The target is bacterial 7-carboxy-7-deazaguanine synthase.

Target sequence: MKVTEIYASLQGETTHAGRPSVLVRFTGCSLRCRYCDTAYAFYGGEESAPEEVADAVRAYGIGLVLLTGGEPLEQVELARLVSILLDRGHEVLIETGGHRPIAGIDSRAIKIVDVKCPGSGHDADVLWENFEALGPRDEIKFVLTGRADYEWAKETLRSRLGRWRGTVLFSAAEKRLAPADLAAWILEDRLPVRLQIQLHKVLWPDRDRGV

Starting minibinder: MKASDLFEMIKEDMEGKDAFDRETKIGANTIYEASVEKPDGTRWVVFVKANPKKKKYRVAIMEDSEDGEPEEFKSSSLEDLYERVKKRLKEVLS

Computed backbone of the complex, before any changes:
Amino acid sequence: MKVTEIYASLQGETTHAGRPSVLVRFTGCSLRCRYCDTAYAFYGGEESAPEEVADAVRAYGIGLVLLTGGEPLEQVELARLVSILLDRGHEVLIETGGHRPIAGIDSRAIKIVDVKCPGSGHDADVLWENFEALGPRDEIKFVLTGRADYEWAKETLRSRLGRWRGTVLFSAAEKRLAPADLAAWILEDRLPVRLQIQLHKVLWPDRDRGV
Amino acid sequence: MKASDLFEMIKEDMEGKDAFDRETKIGANTIYEASVEKPDGTRWVVFVKANPKKKKYRVAIMEDSEDGEPEEFKSSSLEDLYERVKKRLKEVLS
């Protein structure tokens, strides 16, 4: 499996925000979203066995692991890594763009599944079957570039996700939508969603991340 | 020279603001990552990928953008690798 970086941090997003975690960023994604803030992860990385990745994670001594990237589900051996991490007693979060099937993922893992809005350029790539397989600990995420995406996301919640009763996350795309504008829209509409912001931007707005 | 020395030399040549670096070790592989922001707001990233057991050393330089394409440099000589990378860094960061 191809890994760009591994590091310890605080979980920046989701209902797990503020928890210490080990982030594993995989290399590569078949999507090129207009607002991707991890574009560097498409090309940077080296091939490693799942056992080697799990050993590198264990060295941090942290229970929570975030699998993200690029697209983790494009890694052929992702299921094997997830099984190793879970069997070692880790709590595992998987962030996915929602364009690959999640049905093969161990149900003990928590899935954070993105719904690609039109502003991403990839709303046609959403695999809607994924959202029928979600469990109560899983989360649905929308990244919004503006008002058009917001209205689209509201309609999608009603028309496609009307049975979902778990967590729905709305994020403003960096440099595309002010989080305060998104907050105002959610409040005006009394929409039953969770606004999220990147915790690191609040804690360290100008922070260098040395190693 | 070690791969870590190469990385430190590359970091010294990366002039800009909001500098960032990271080291990731997985088995025999080490991935060094550094980035800076130019005055025009563009961000550039360098990866140094080292496997000393296989004498495999690579550096990739890219703009951190959706349109960025990496330029990769390979050599078994870390000194040769540094000189080629240094020349290219001066061009993209100027």

Everything said here about structures and binding comes from computed predictions, with nothing measured.

## Trial 1

The binder takes aspartate in place of Thr24, serine in place of Asn29 and arginine in place of Glu66. The design ranks far worse.

No reliable pose emerges. Thr24 had rested against target Glu5 and Ile6, hydrogen-bonding to the Ile6 backbone, and Asn29 against target Glu46. Aspartate may be repelled by Glu5, though no substitution is tested alone.

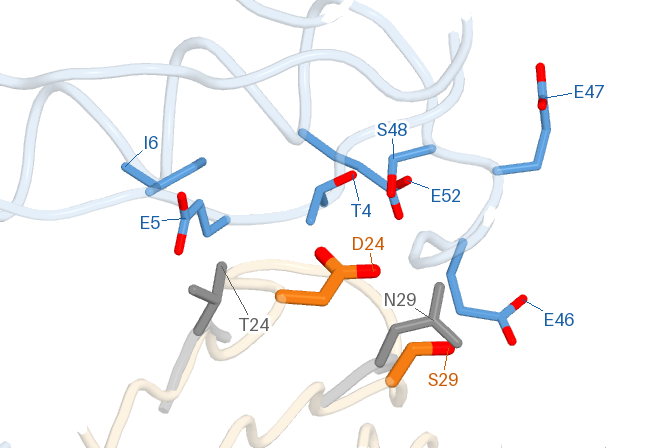
Aspartate replacing Thr24 and serine replacing Asn29 near target Glu5, Ile6 and Glu46, overlaid on the earlier pose, with old side chains gray, new ones orange and target residues blue. Throughout, dashed lines are the polar contacts of just the one model drawn; the discussion ignores those that don't recur across predictions.

## Trial 2

With tyrosine in place of Glu33, isoleucine in place of Val45 and tryptophan in place of Met62, predicted affinity decreases.

Tyr33 removes a negative charge near target Glu5 and reaches target Thr4, Tyr43 and Gly45. Ile45 meets target Tyr40, and Trp62 keeps methionine's partners. However, binder Phe47 leaves target Thr4 and binder Asn29 loses its hydrogen bond, so the added bulk may displace neighbours.

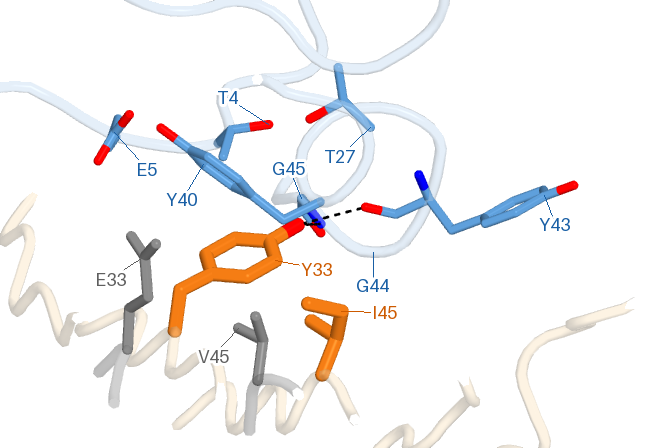
Tyrosine replacing Glu33 and isoleucine replacing Val45, with target Thr4, Glu5, Tyr40 and Tyr43.

## Trial 3

Lysine goes in place of Ala19, glutamate in place of Lys49 and asparagine in place of Pro70. Computed binding goes down.

The binder docks differently. Lys49 and Pro70 had touched target Gly45 and Tyr43; their replacements reach target Arg100 and His122, while Lys19 finds no steady partner. Glutamate may be unwelcome at the original, acidic site.

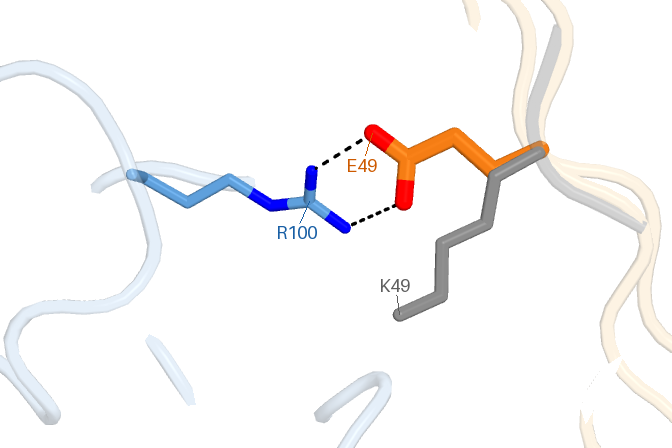
Glutamate replacing Lys49 beside target Arg100, with the old binder overlaid on the new pose.

## Trial 4

Aspartate in place of Phe20 and glycine in place of Arg22 make the modelled interface deteriorate sharply.

The binder has no dependable placement. Phe20 had only grazed the target, whereas Arg22 formed a salt bridge with target Glu5 and lay against Tyr7. Glycine can do neither and may also loosen the strand.

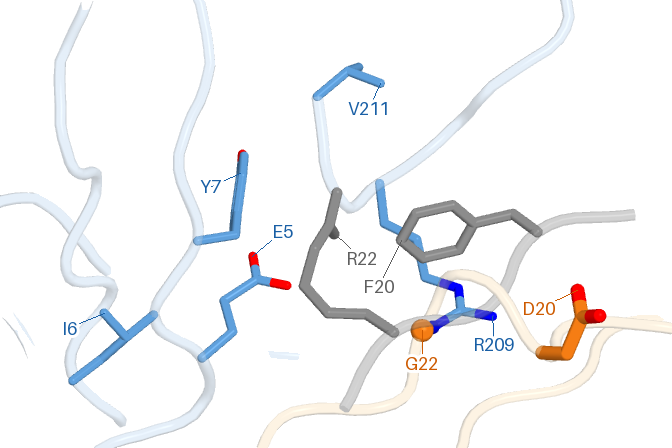
Glycine replacing Arg22 and aspartate replacing Phe20, with target Glu5, Tyr7 and Arg209.

## Trial 5

This design has serine in place of Glu33 and isoleucine in place of Asp64. It ranks better and becomes the baseline.

Ser33 makes no steady contact but removes the negative charge near target Glu5. Ile64 gives up aspartate's hydrogen bond to the target Tyr40 backbone and nestles against both Ala39 and Tyr40. Reduced repulsion, better nonpolar packing or both could account for the gain.

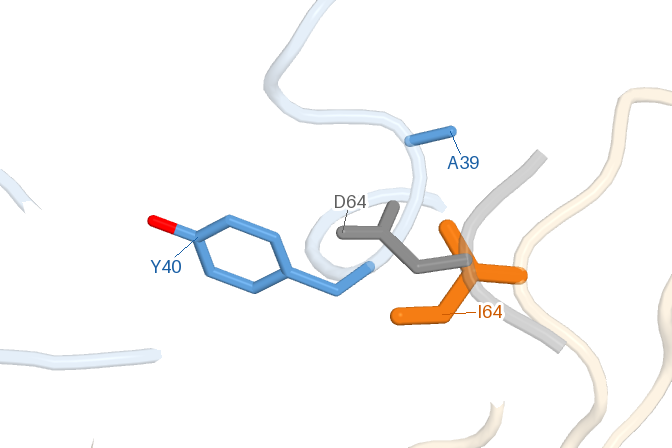
Isoleucine replacing Asp64 beside target Ala39 and Tyr40.

## Trial 6

With arginine in place of Phe20 and histidine in place of Lys49, computed binding goes up, and both are carried forward.

Phe20 had settled against target Tyr40 and Arg209; arginine only brushes the loop around Arg209. His49 trades lysine's bonds to the target backbone for a hydrogen bond to target Glu46, and binder Arg58 gains one to the target Gly45 backbone. These contacts do not clearly explain the improvement.

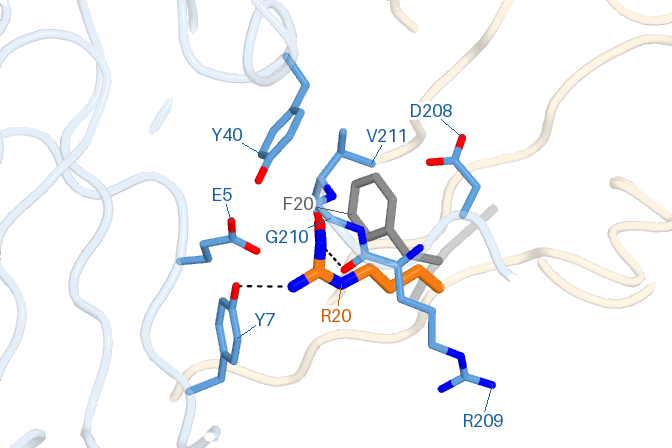
Arginine replacing Phe20 near target Tyr40, Asp208 and Arg209.

## Trial 7

The substitutions are arginine in place of Asn29, glutamate in place of Phe47 and glutamine in place of Gly68. Predicted affinity increases, making this the baseline.

Where asparagine simply touched target Glu46, the longer, positive Arg29 forms salt bridges with Glu46 and Glu52 and hydrogen-bonds to the target Glu47 backbone. Binder position 47 moves from target Thr4 to Gly44 and the Gly45 backbone, while Gln68 stays peripheral.

The pose shifts: binder Arg20 now pairs with target Glu5 and leans on Tyr40, and binder Ala19 makes a backbone hydrogen bond with target Asp208. Better charge matching is a plausible cause.

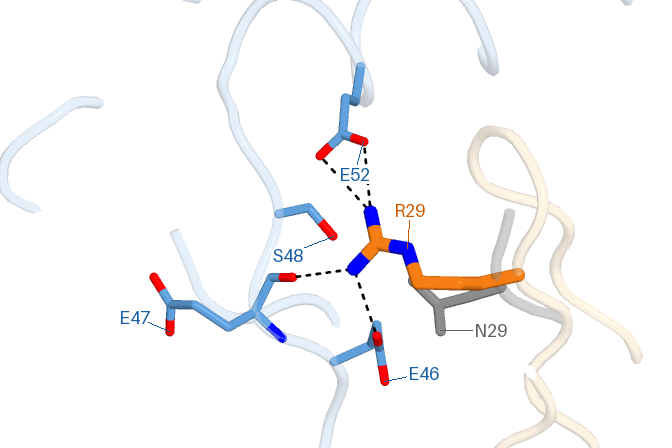
Arginine replacing Asn29 among target Glu46, Glu47 and Glu52.

## Trial 8

Glutamate in place of Lys17 and lysine in place of Arg20 give a design that ranks worse.

Position 17 was already marginal. Lys20 touches target Arg209 but loses arginine's contacts with Glu5, Tyr40 and Asp208, and binder Ala19 and Arg43 also release Asp208. Positive charge alone may not replace arginine's broad, flat end group.

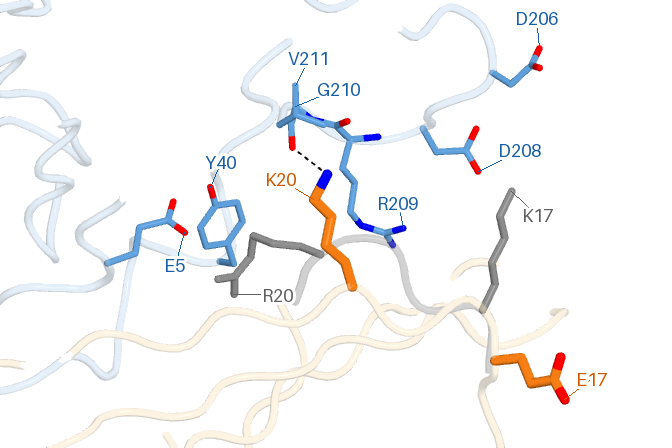
Lysine replacing Arg20 and glutamate replacing Lys17, with target Glu5, Tyr40, Asp206 and Asp208.

## Trial 9

Three starting residues return: phenylalanine in place of Arg20, asparagine in place of Arg29 and aspartate in place of Ile64. Computed binding goes down steeply.

The arginines' salt bridges to target Glu5, Glu46 and Glu52 disappear. Asp64 hydrogen-bonds to the backbone of target Ala39 and Tyr40, which apparently cannot compensate.

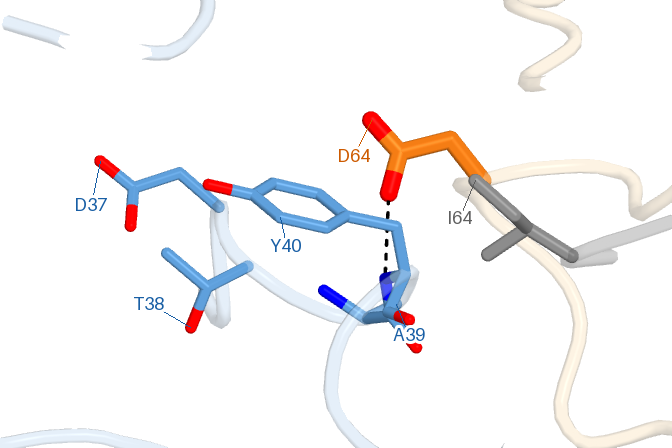
Aspartate replacing Ile64 beside target Ala39 and Tyr40.

## Trial 10

With isoleucine in place of Glu47 and leucine in place of Glu69, the design ranks far worse.

Ile47 cannot make glutamate's hydrogen bond to the target Gly45 backbone and scarcely reaches Gly44. Leu69 lies against target Tyr43, as glutamate did. The exposed glycine backbone probably favors a polar partner.

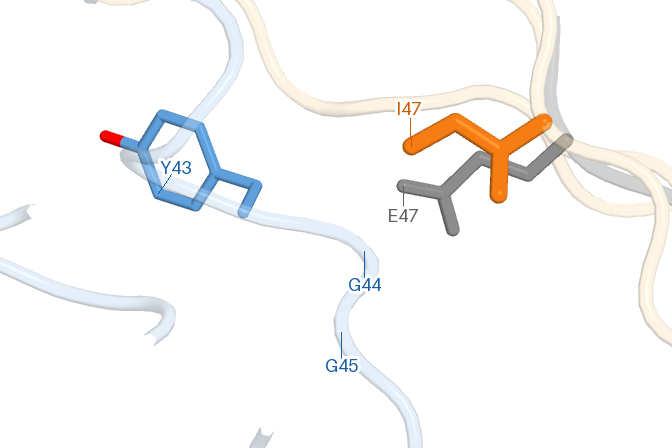
Isoleucine replacing Glu47 near target Tyr43, Gly44 and Gly45.

## Trial 11

Isoleucine goes in place of Thr24, glutamine in place of Arg29 and serine in place of Glu69. The modelled interface deteriorates severely.

No trustworthy pose remains. Isoleucine lacks the threonine hydroxyl that could bond to the target Ile6 backbone, and glutamine lacks the charge that paired with target Glu46 and Glu52. Either loss could matter, as could shortening the side chain beside target Tyr43.

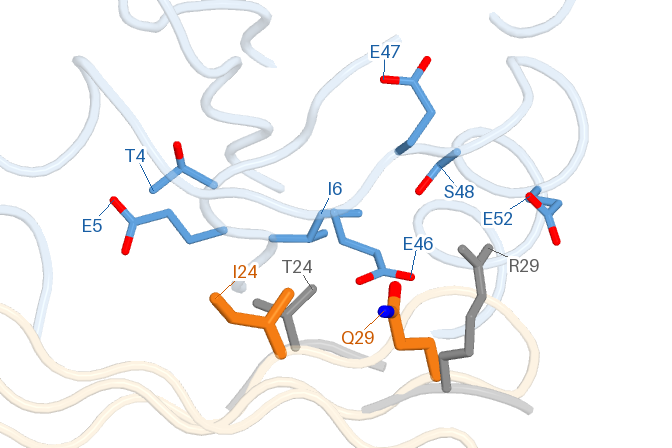
Glutamine replacing Arg29 and isoleucine replacing Thr24, overlaid on the earlier pose near target Ile6, Glu46 and Glu52.

## Trial 12

Given valine in place of Ala19 and phenylalanine in place of Arg22, predicted affinity decreases greatly.

Val19 loses the backbone bond with target Asp208. Phe22 still covers target Glu5 and Tyr7, but forms neither the Glu5 salt bridge nor the hydrogen bond to the Gly210 backbone. Binder Arg20 also leaves Glu5, so packing alone seems insufficient here.

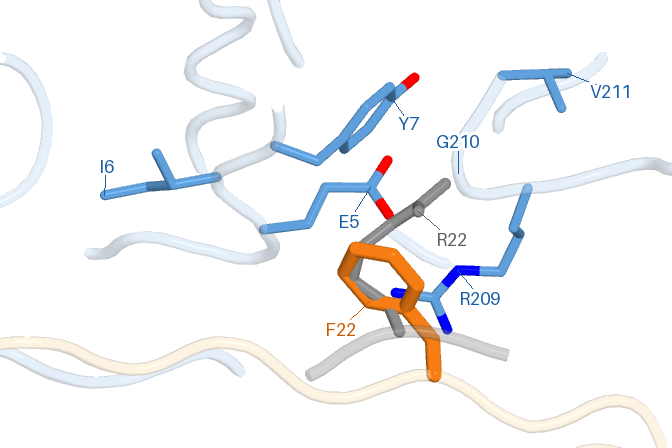
Phenylalanine replacing Arg22 beside target Glu5, Tyr7 and Gly210.

## Trial 13

The binder receives leucine in place of Arg20, histidine in place of Arg22 and asparagine in place of Arg29. It ranks far worse.

Leu20 lies against target Arg207 and Asp208, His22 hydrogen-bonds to target Glu5, and Asn29 touches target Glu46. None retains a salt bridge, again suggesting that these glutamates favor positive partners.

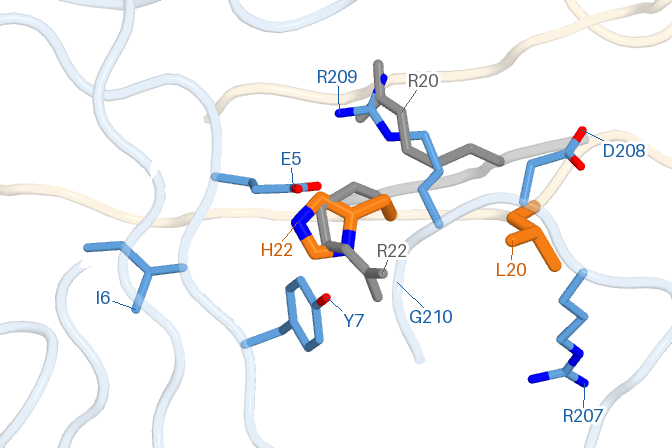
Histidine replacing Arg22 and leucine replacing Arg20, with target Glu5, Tyr7 and Asp208.

## Trial 14

Asparagine in place of His49 and tryptophan in place of Arg58 send computed binding far down.

Both original residues engaged target Gly45 and Glu46. Asn49 has no steady contact, and Trp58 rests on Glu46 without arginine's polar bonds. Binder Lys56 picks up a salt bridge to Glu46, apparently too little to replace that network.

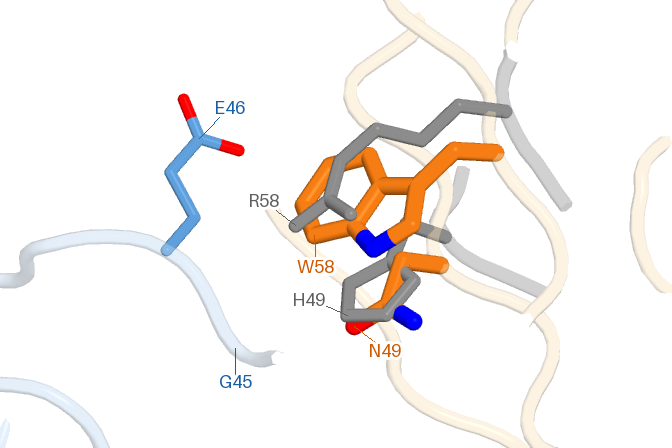
Tryptophan replacing Arg58 and asparagine replacing His49 near target Gly45 and Glu46.

## Trial 15

With phenylalanine in place of Lys17, glutamate in place of Asp67 and alanine in place of Gln68, the modelled interface deteriorates.

Positions 17 and 68 make little contact either way. Asp67 had a salt bridge with target Arg32 and hydrogen bonds to Tyr43; the longer glutamate loses these, and binder Glu66 only partly takes over. This loop may need aspartate's geometry as well as its charge.

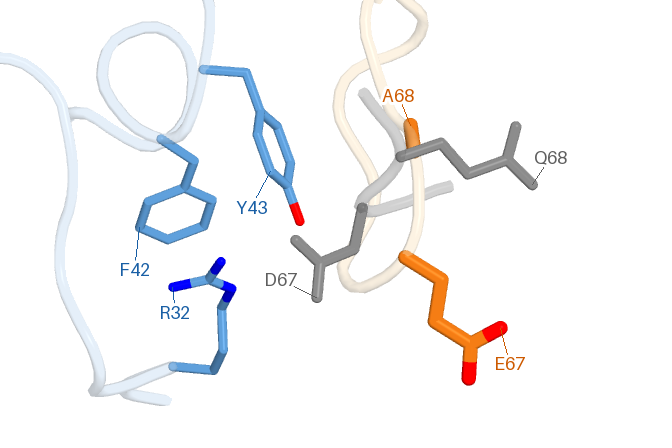
Glutamate replacing Asp67 and alanine replacing Gln68, with target Arg32 and Tyr43.

## Trial 16

The substitutions are valine in place of Asp13, asparagine in place of Arg29 and aspartate in place of Ile64. Predicted affinity decreases sharply.

Position 13, in the binder's first helix, has no steady target contact before or after. Asn29 loses the salt bridges to target Glu46 and Glu52, and Asp64 swaps packing on target Ala39 for a bond to the Tyr40 backbone. These reversions also featured in trial 9, so probably at least one is costly.

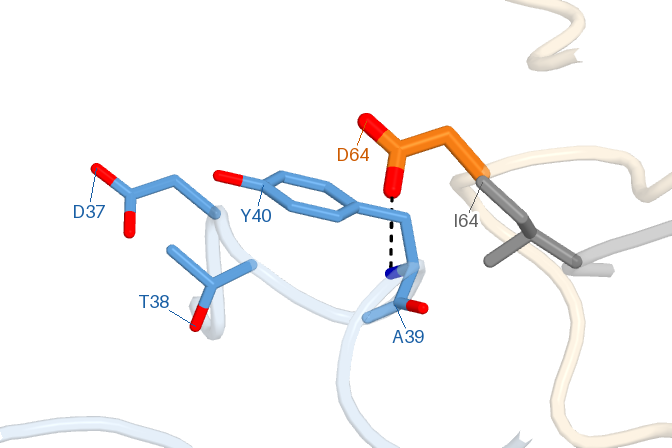
Aspartate replacing Ile64 next to target Ala39 and Tyr40.

## What the predictions favor

The best design comes from trial 7. It ranks far better than the start and has a confidently predicted interface, carrying Arg20, Arg29, Ser33, Glu47, His49, Ile64 and Gln68.

Final sequence: MKASDLFEMIKEDMEGKDARDRETKIGARTIYSASVEKPDGTRWVVEVHANPKKKKYRVAIMEISEDQEPEEFKSSSLEDLYERVKKRLKEVLS

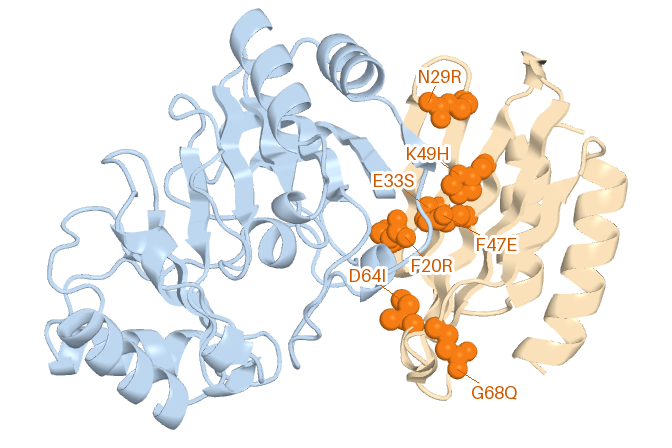
The final complex, with the target pale blue, the binder pale orange and side chains that differ from the start as orange spheres.

Every trial combines substitutions, so preferences at single positions are inferences. The predictions chiefly favor positive side chains facing the target's acidic residues: binder Arg20 and Arg22 at target Glu5, Arg29 at Glu46 and Glu52, Arg58 at Glu46, and Arg43 at Asp208.

They also favor polar partners for exposed backbone: binder Thr24 at target Ile6, and binder Glu47 at target Gly45, with binder His49 bonding to the neighbouring Glu46. Small binder Ala19 sits backbone to backbone with target Asp208, and short, acidic binder Asp67 suits target Arg32 and Tyr43.

Nonpolar side chains fit elsewhere: binder Ile26 against target Val3 and Ile6, Val45 and Ile64 against target Tyr40, and Met62 and Pro70 against target Tyr43.

The predictions argue against acidic side chains at binder positions 24 and 33 near target Glu5, against replacing the interface arginines, even with lysine at position 20, and against trading salt bridges or hydrogen bonds for hydrophobic bulk.